Client: The target is a blue (type 1) copper domain-containing protein from Gammaproteobacteria.

Target sequence: MPNKSRARFITSIFILAFSFGVAQAGEHEIGMAGWEFNPAELTITAGETVVWYNDDDTNHDIAFEIEFENAPTLEKPHKVRSTKRYAMTFNQPGIYRYTCKIHRDYDMKGVIIVKEADK

Starting nanobody, numbered sequentially: QVQLQESGGGLVQAGGSLRLSCAASGNISSDYIAGWYRQAPGKERELVAGIKNPDNTKYADSVKGRFTISRDNAKNTVYLQMNSLKPEDTAVYYCAVIEYNKVNPNRWVRYWGQGTQVTVSS

Consultant: Every structure and outcome here comes from computational prediction, and none from laboratory measurement.

Client: The first candidate changes the binder's Tyr59 to Leu, in CDR2. How does it fare?

Consultant: It is computed to be strongly favorable and becomes the working design. Tyrosine and leucine both only graze the target's Tyr106, so the contacts don't explain the gain.

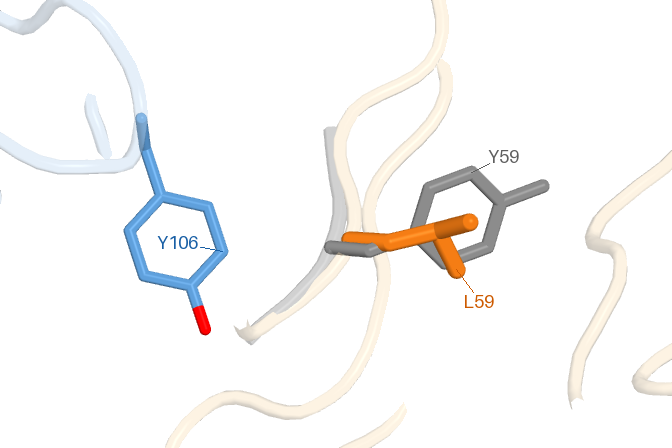
Binder Tyr59 to Leu beside target Tyr106, with the old side chain gray, the new one orange and target residues blue. Only one of the repeated predictions is pictured each time, with dashes for its possible hydrogen bonds; the description keeps to bonds found in a majority of the models.

Client: What about Arg107 to Lys, in CDR3?

Consultant: That substitution is computed to be highly unfavorable. Arginine lies against the target's Tyr53 and Asp55 and forms a salt bridge with the latter. With lysine, no reliable binding arrangement emerges. Positive charge alone seems insufficient, perhaps because arginine's flat guanidinium group can both rest on a ring and pair with a carboxylate.

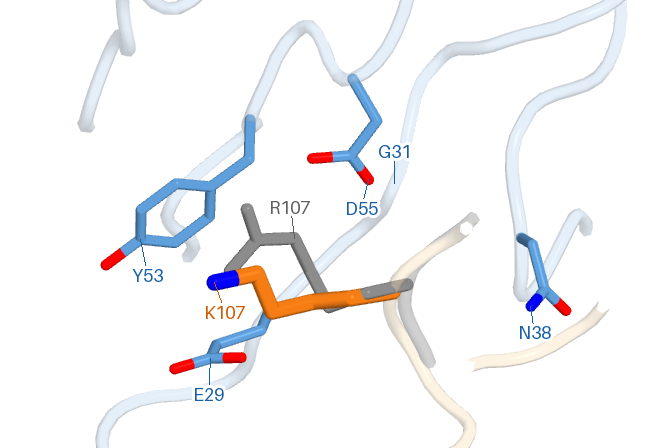
Arg107 to Lys, with target Glu29, Gly31, Asn38, Tyr53 and Asp55.

Client: And Ile51 to Leu, in CDR2?

Consultant: Conservative as it looks, it is computed to be very unfavorable. Either residue just brushes the target's Trp35, so the cause is unclear. Isoleucine's branching may help support the binder's own structure.

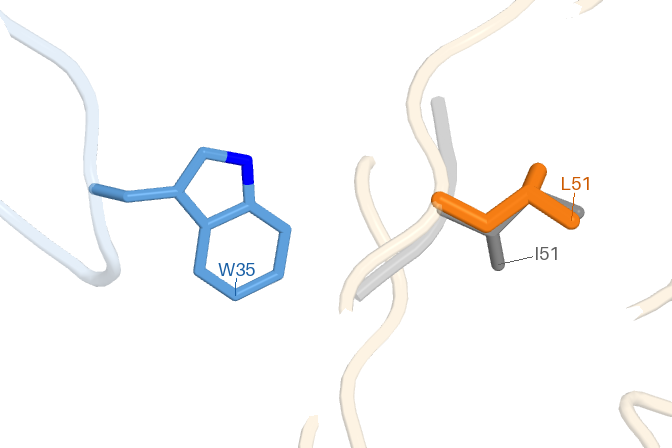
Ile51 to Leu near target Trp35.

Client: What happens with Arg107 to His?

Consultant: The computed effect is large and unfavorable. Histidine still rests on the target's Tyr53 and Asp55 and hydrogen bonds to its Glu29 and Asp55. The backbone of binder Ala60 also gains a hydrogen bond to target Tyr106. But the salt bridge is gone, and a shorter, mostly neutral side chain apparently cannot make up for it.

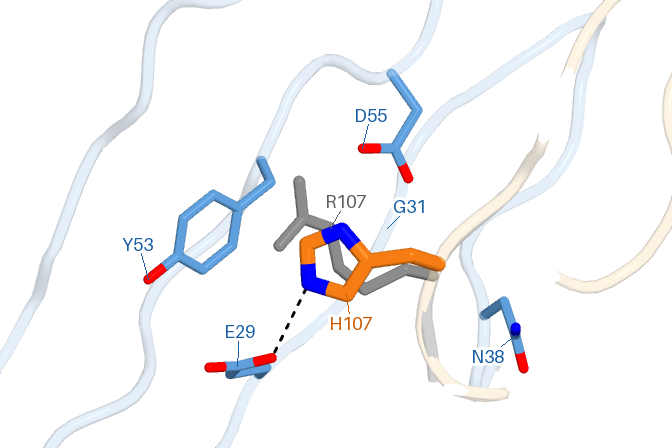
Arg107 to His among target Glu29, Gly31, Asn38, Tyr53 and Asp55.

Client: Next door in CDR3, how does Asn106 to Glu do?

Consultant: It is computed to be unfavorable by a wide margin. Glutamate keeps asparagine's backbone hydrogen bond to target Gly31 and its contact with target Pro39. It also presses against the target's Glu29, so repulsion between the two acids is a plausible cause.

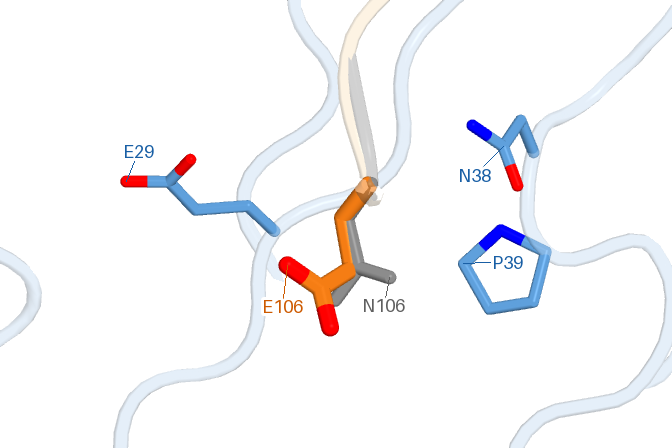
Asn106 to Glu, with target Glu29, Asn38 and Pro39.

Client: Suppose CDR3 takes Asn104 to Ser, Asn106 to Pro and Arg110 to Lys together.

Consultant: The combination is computed to be strongly unfavorable. Ser104 loses asparagine's hydrogen bond to target Glu29. Pro106, which has no backbone NH, gives up the bond to target Gly31 and the contact with Pro39. Binder Pro105 and Trp108 lose hydrogen bonds too. Lys110 forms salt bridges with target Asp56 and Asp57, where arginine reached only Asp56. The loosened loop probably outweighs that, though no single substitution can be blamed.

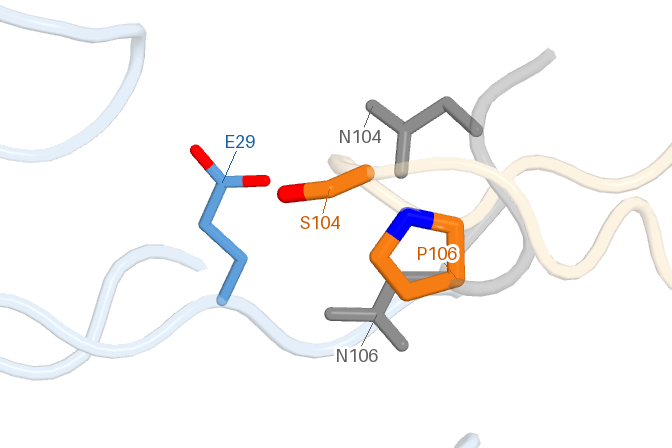
Asn106 to Pro and Asn104 to Ser near target Glu29, with the old binder laid onto the new pose.

Client: How about Leu59 to Tyr, with Ile98 to Met and Asn106 to His in CDR3?

Consultant: This set is computed to be very unfavorable. Tyr59 skims the target's Asp105 and Tyr106, and Met98 touches target Ala33 as isoleucine did. His106 keeps asparagine's contacts and adds a hydrogen bond to the backbone of target Glu29, while binder Trp108 loses contact with target Glu36. These modest shifts hardly explain the drop. Undoing the earlier gain at position 59 may contribute.

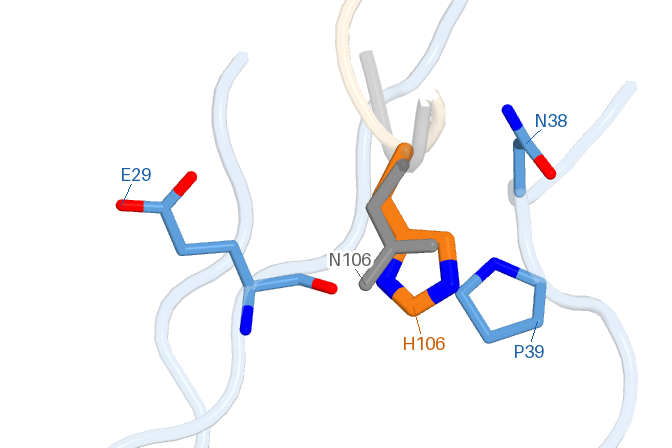
Asn106 to His, with target Glu29, Asn38 and Pro39.

Client: And Lys58 to Asn in CDR2, with Val103 to His and Asn106 to Asp in CDR3?

Consultant: Together they are computed to be highly unfavorable, and no dependable pose is found. In the working design, Lys58 lies along the target's Trp35 and Tyr106, whereas Val103 has no stable contact. Shortening the lysine could strip away that packing, and Asp106 could bring another acid near target Glu29, but the effects can't be separated.

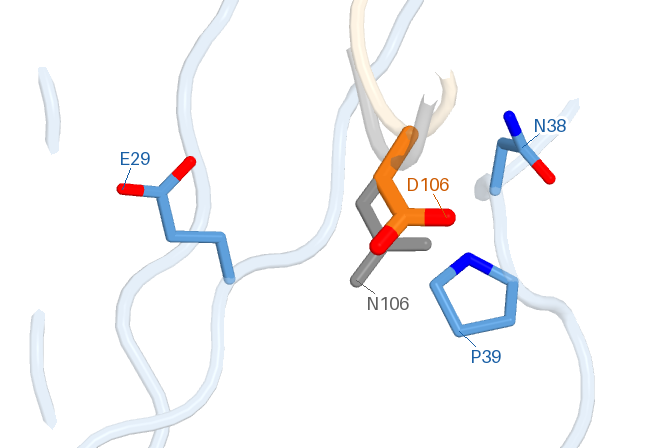
Asn106 to Asp, with target Glu29, Asn38 and Pro39.

Client: What does Arg110 to Met do?

Consultant: It is computed to be favorable, and this candidate becomes the working design. Arginine's salt bridge with target Asp56 gives way to methionine packing against both Asp56 and Ala33. Binder Tyr37 now meets target Thr58, and the backbones of binder Ala60 and Asp61 hydrogen bond to target Tyr106 and Asp105, although binder Ile33 leaves target Glu36. A flexible nonpolar chain may seat the binder better than the charge pair did.

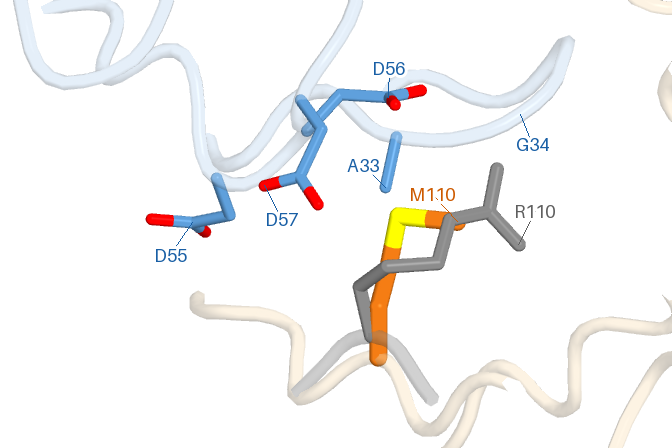
Arg110 to Met, with target Ala33, Gly34, Asp55, Asp56 and Asp57.

Client: From there, what about Leu59 to Thr, Arg107 to Val and Met110 to Lys?

Consultant: The result is computed to be strongly unfavorable, with no trustworthy pose. Valine cannot reproduce Arg107's salt bridge to target Asp55, lysine replaces the methionine that lay on target Ala33 and Asp56, and position 59 had only glancing contacts. Given the earlier candidates, losing Arg107 is the likeliest cause, though it isn't isolated here.

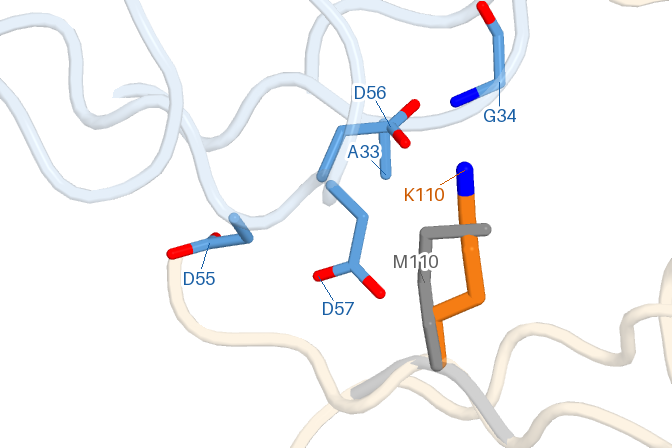
Met110 to Lys near target Ala33, Asp55, Asp56 and Asp57, with the variant laid onto the earlier design's pose.

Client: Now take Ile33 to Arg in CDR1, along with Leu59 to Tyr and Asn106 to Ile.

Consultant: This trio is computed to be favorable, and all three carry into the working design. Arg33 keeps isoleucine's packing on target Trp35 and adds a salt bridge to target Glu36. Ile106 trades asparagine's hydrogen bonds to target Glu29 and Gly31 for a backbone bond to Asn38, and nestles against Glu29, Ile30 and Pro39. Tyr59 remains peripheral, while binder Lys52 and Ile98 lose some packing. The new charge pair and nonpolar contacts could both help, but this candidate cannot divide the credit.

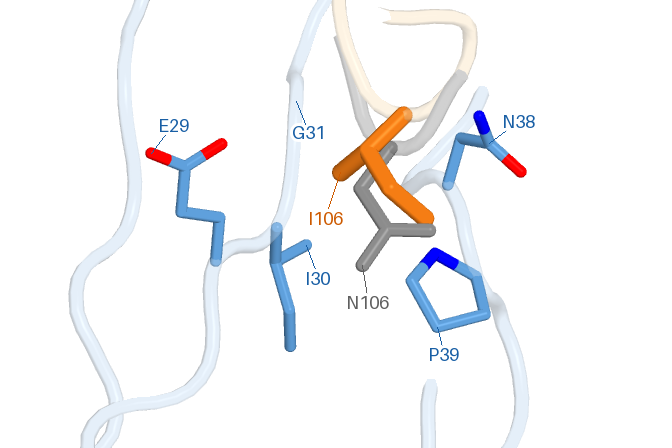
Asn106 to Ile, with target Glu29, Ile30, Gly31, Asn38 and Pro39.

Client: What comes of Ile51 to Pro?

Consultant: A large unfavorable effect is computed. Where isoleucine grazed target Trp35, proline sits against target Gly34, and the interface shifts. Binder Tyr37 and Arg45 gain polar contacts with target Asp56 and Asp57, but binder Arg33 leaves target Trp35 and binder Leu47 lets go of target Tyr106. Taken with the leucine result, this suggests that Ile51 helps position the residues that do the binding.

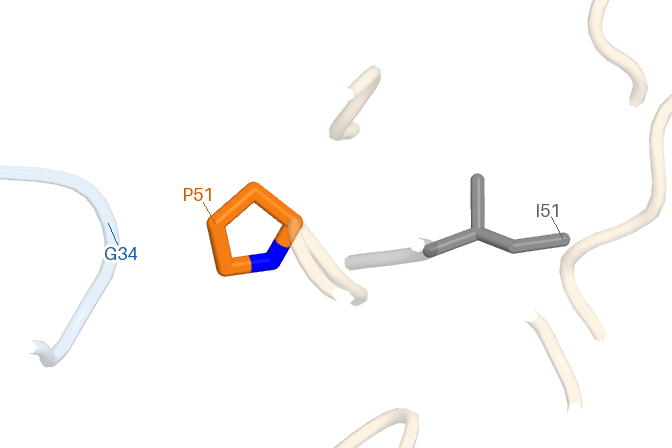
Ile51 to Pro beside target Gly34, with the old binder laid onto the new pose.

Client: And Arg107 to Gln?

Consultant: Glutamine is computed to be very unfavorable and yields no credible pose. It can form hydrogen bonds, but lacks arginine's charge for target Asp55 and its reach along target Tyr53. Considering lysine and histidine too, the site seems to need arginine's shape and charge together.

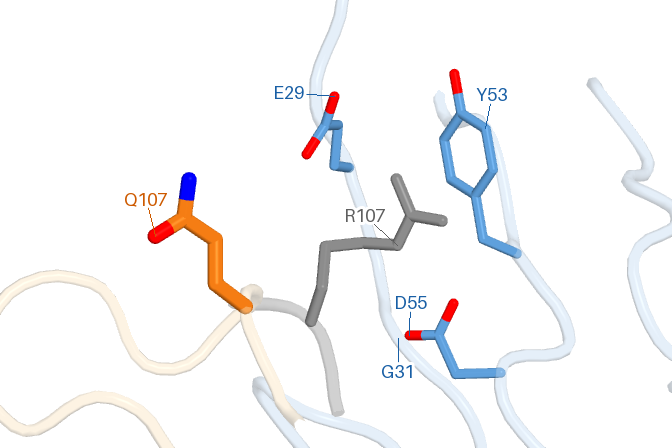
Arg107 to Gln near target Glu29, Gly31, Tyr53 and Asp55, with the variant laid onto the earlier design's pose.

Client: How do Arg33 to Lys, Ile106 to Tyr and Trp108 to Ala fare together?

Consultant: They are computed to be unfavorable. Lys33 preserves arginine's contacts with target Trp35 and Glu36. Tyr106 on the binder touches target Asn38 and Pro39, but loses Glu29, Ile30 and the backbone bond to Asn38. Trp108, in CDR3, covered the target's Gly31, Met32, Ala33, Glu36, Asn38 and Asp55, whereas alanine keeps only a backbone hydrogen bond to Asp55. Lost CDR3 packing is a reasonable explanation, though the shares are unknown.

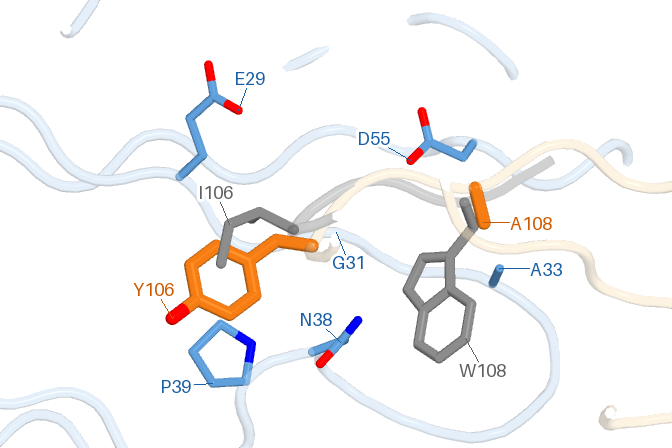
Trp108 to Ala and Ile106 to Tyr near target Glu29, Gly31, Ala33, Asn38, Pro39 and Asp55, with the old binder laid onto the new pose.

Client: What about Arg33 to Ile by itself?

Consultant: That reversal is computed to be unfavorable. Isoleucine touches the target's Trp35 and Glu36 but cannot form the salt bridge, and binder Tyr100 slips off target Asn38. This isolates a benefit from Arg33, probably because it offers packing and charge at once.

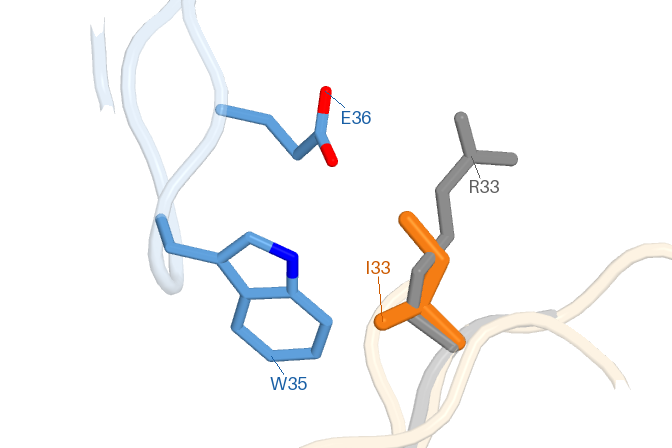
Arg33 to Ile, with target Trp35 and Glu36.

Client: And Trp108 to Lys?

Consultant: It is computed to be sharply unfavorable. Lysine gains a salt bridge to target Glu36 and still touches Ala33 and Asn38, but loses the packing on Gly31 and Met32 and the hydrogen bond to Gly31's backbone. Binder Tyr100 and Met110 also lose contacts. A thin charged chain seems a poor replacement for the broad indole ring.

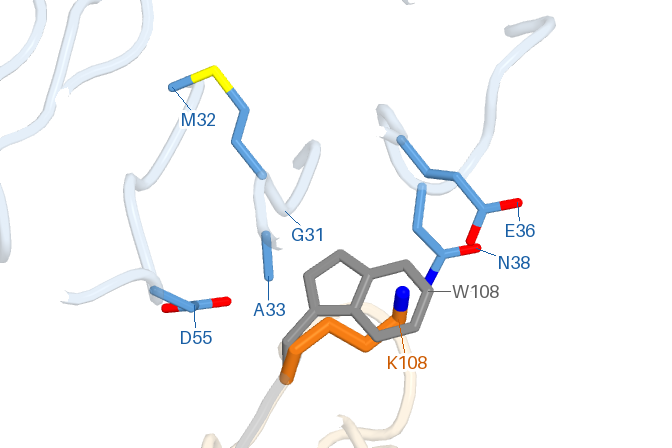
Trp108 to Lys, with target Gly31, Met32, Ala33, Glu36, Asn38 and Asp55.

Client: What does Tyr100 to Arg do, in CDR3?

Consultant: It is computed to be about neutral, so the working design keeps tyrosine. Packing against target Asn38 is exchanged for a hydrogen bond to it, and either contact appears adequate.

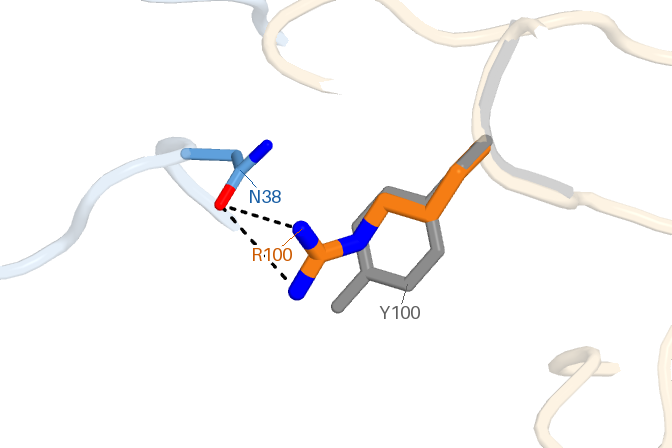
Tyr100 to Arg beside target Asn38.

Client: Which design comes out best overall?

Consultant: The one with Ile33 to Arg, Asn106 to Ile and Arg110 to Met, and position 59 back at tyrosine. Relative to the start it is computed to be strongly favorable, with a confidently predicted interface.

Final sequence: QVQLQESGGGLVQAGGSLRLSCAASGNISSDYRAGWYRQAPGKERELVAGIKNPDNTKYADSVKGRFTISRDNAKNTVYLQMNSLKPEDTAVYYCAVIEYNKVNPIRWVMYWGQGTQVTVSS

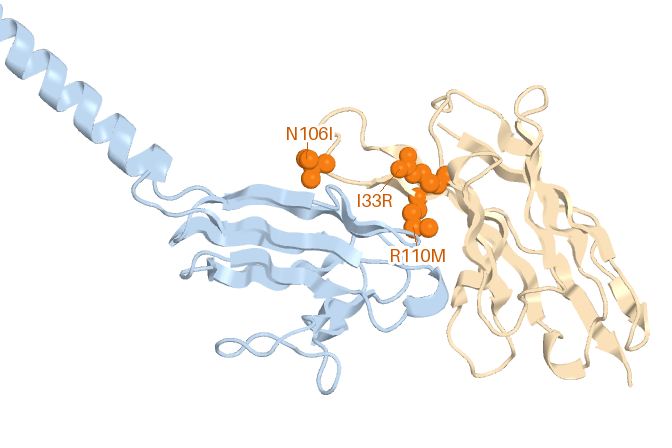
The final complex, with the target pale blue, the binder pale orange and side chains that differ from the start as orange spheres.

Client: So what does this target want from a binder?

Consultant: The predictions favor a CDR3 built around Arg107, paired with target Asp55 and resting on Tyr53, and Trp108, spread over the target's surface around Gly31 to Ala33. Beside them, they favor methionine at 110 against target Ala33 and Asp56. Isoleucine at 106 fits against target Ile30 and Pro39, though its benefit is never isolated. In CDR1, they favor a long positive side chain at 33 for target Trp35 and Glu36.

Binder Leu47 and Lys58 supply packing on target Trp35 and Tyr106, while binder Lys52, Asn104 and Trp112 make polar contacts with target Glu36, Glu29 and Asp57, respectively. Position 100 accepts tyrosine or arginine.

The predictions disfavor replacing Arg107 or Trp108, putting an acid at 106 near target Glu29, and disturbing Ile51 despite its slight contact. Although this surface is acidic, they favor positive charge only where the side chain also fits, and never as a substitute for close packing.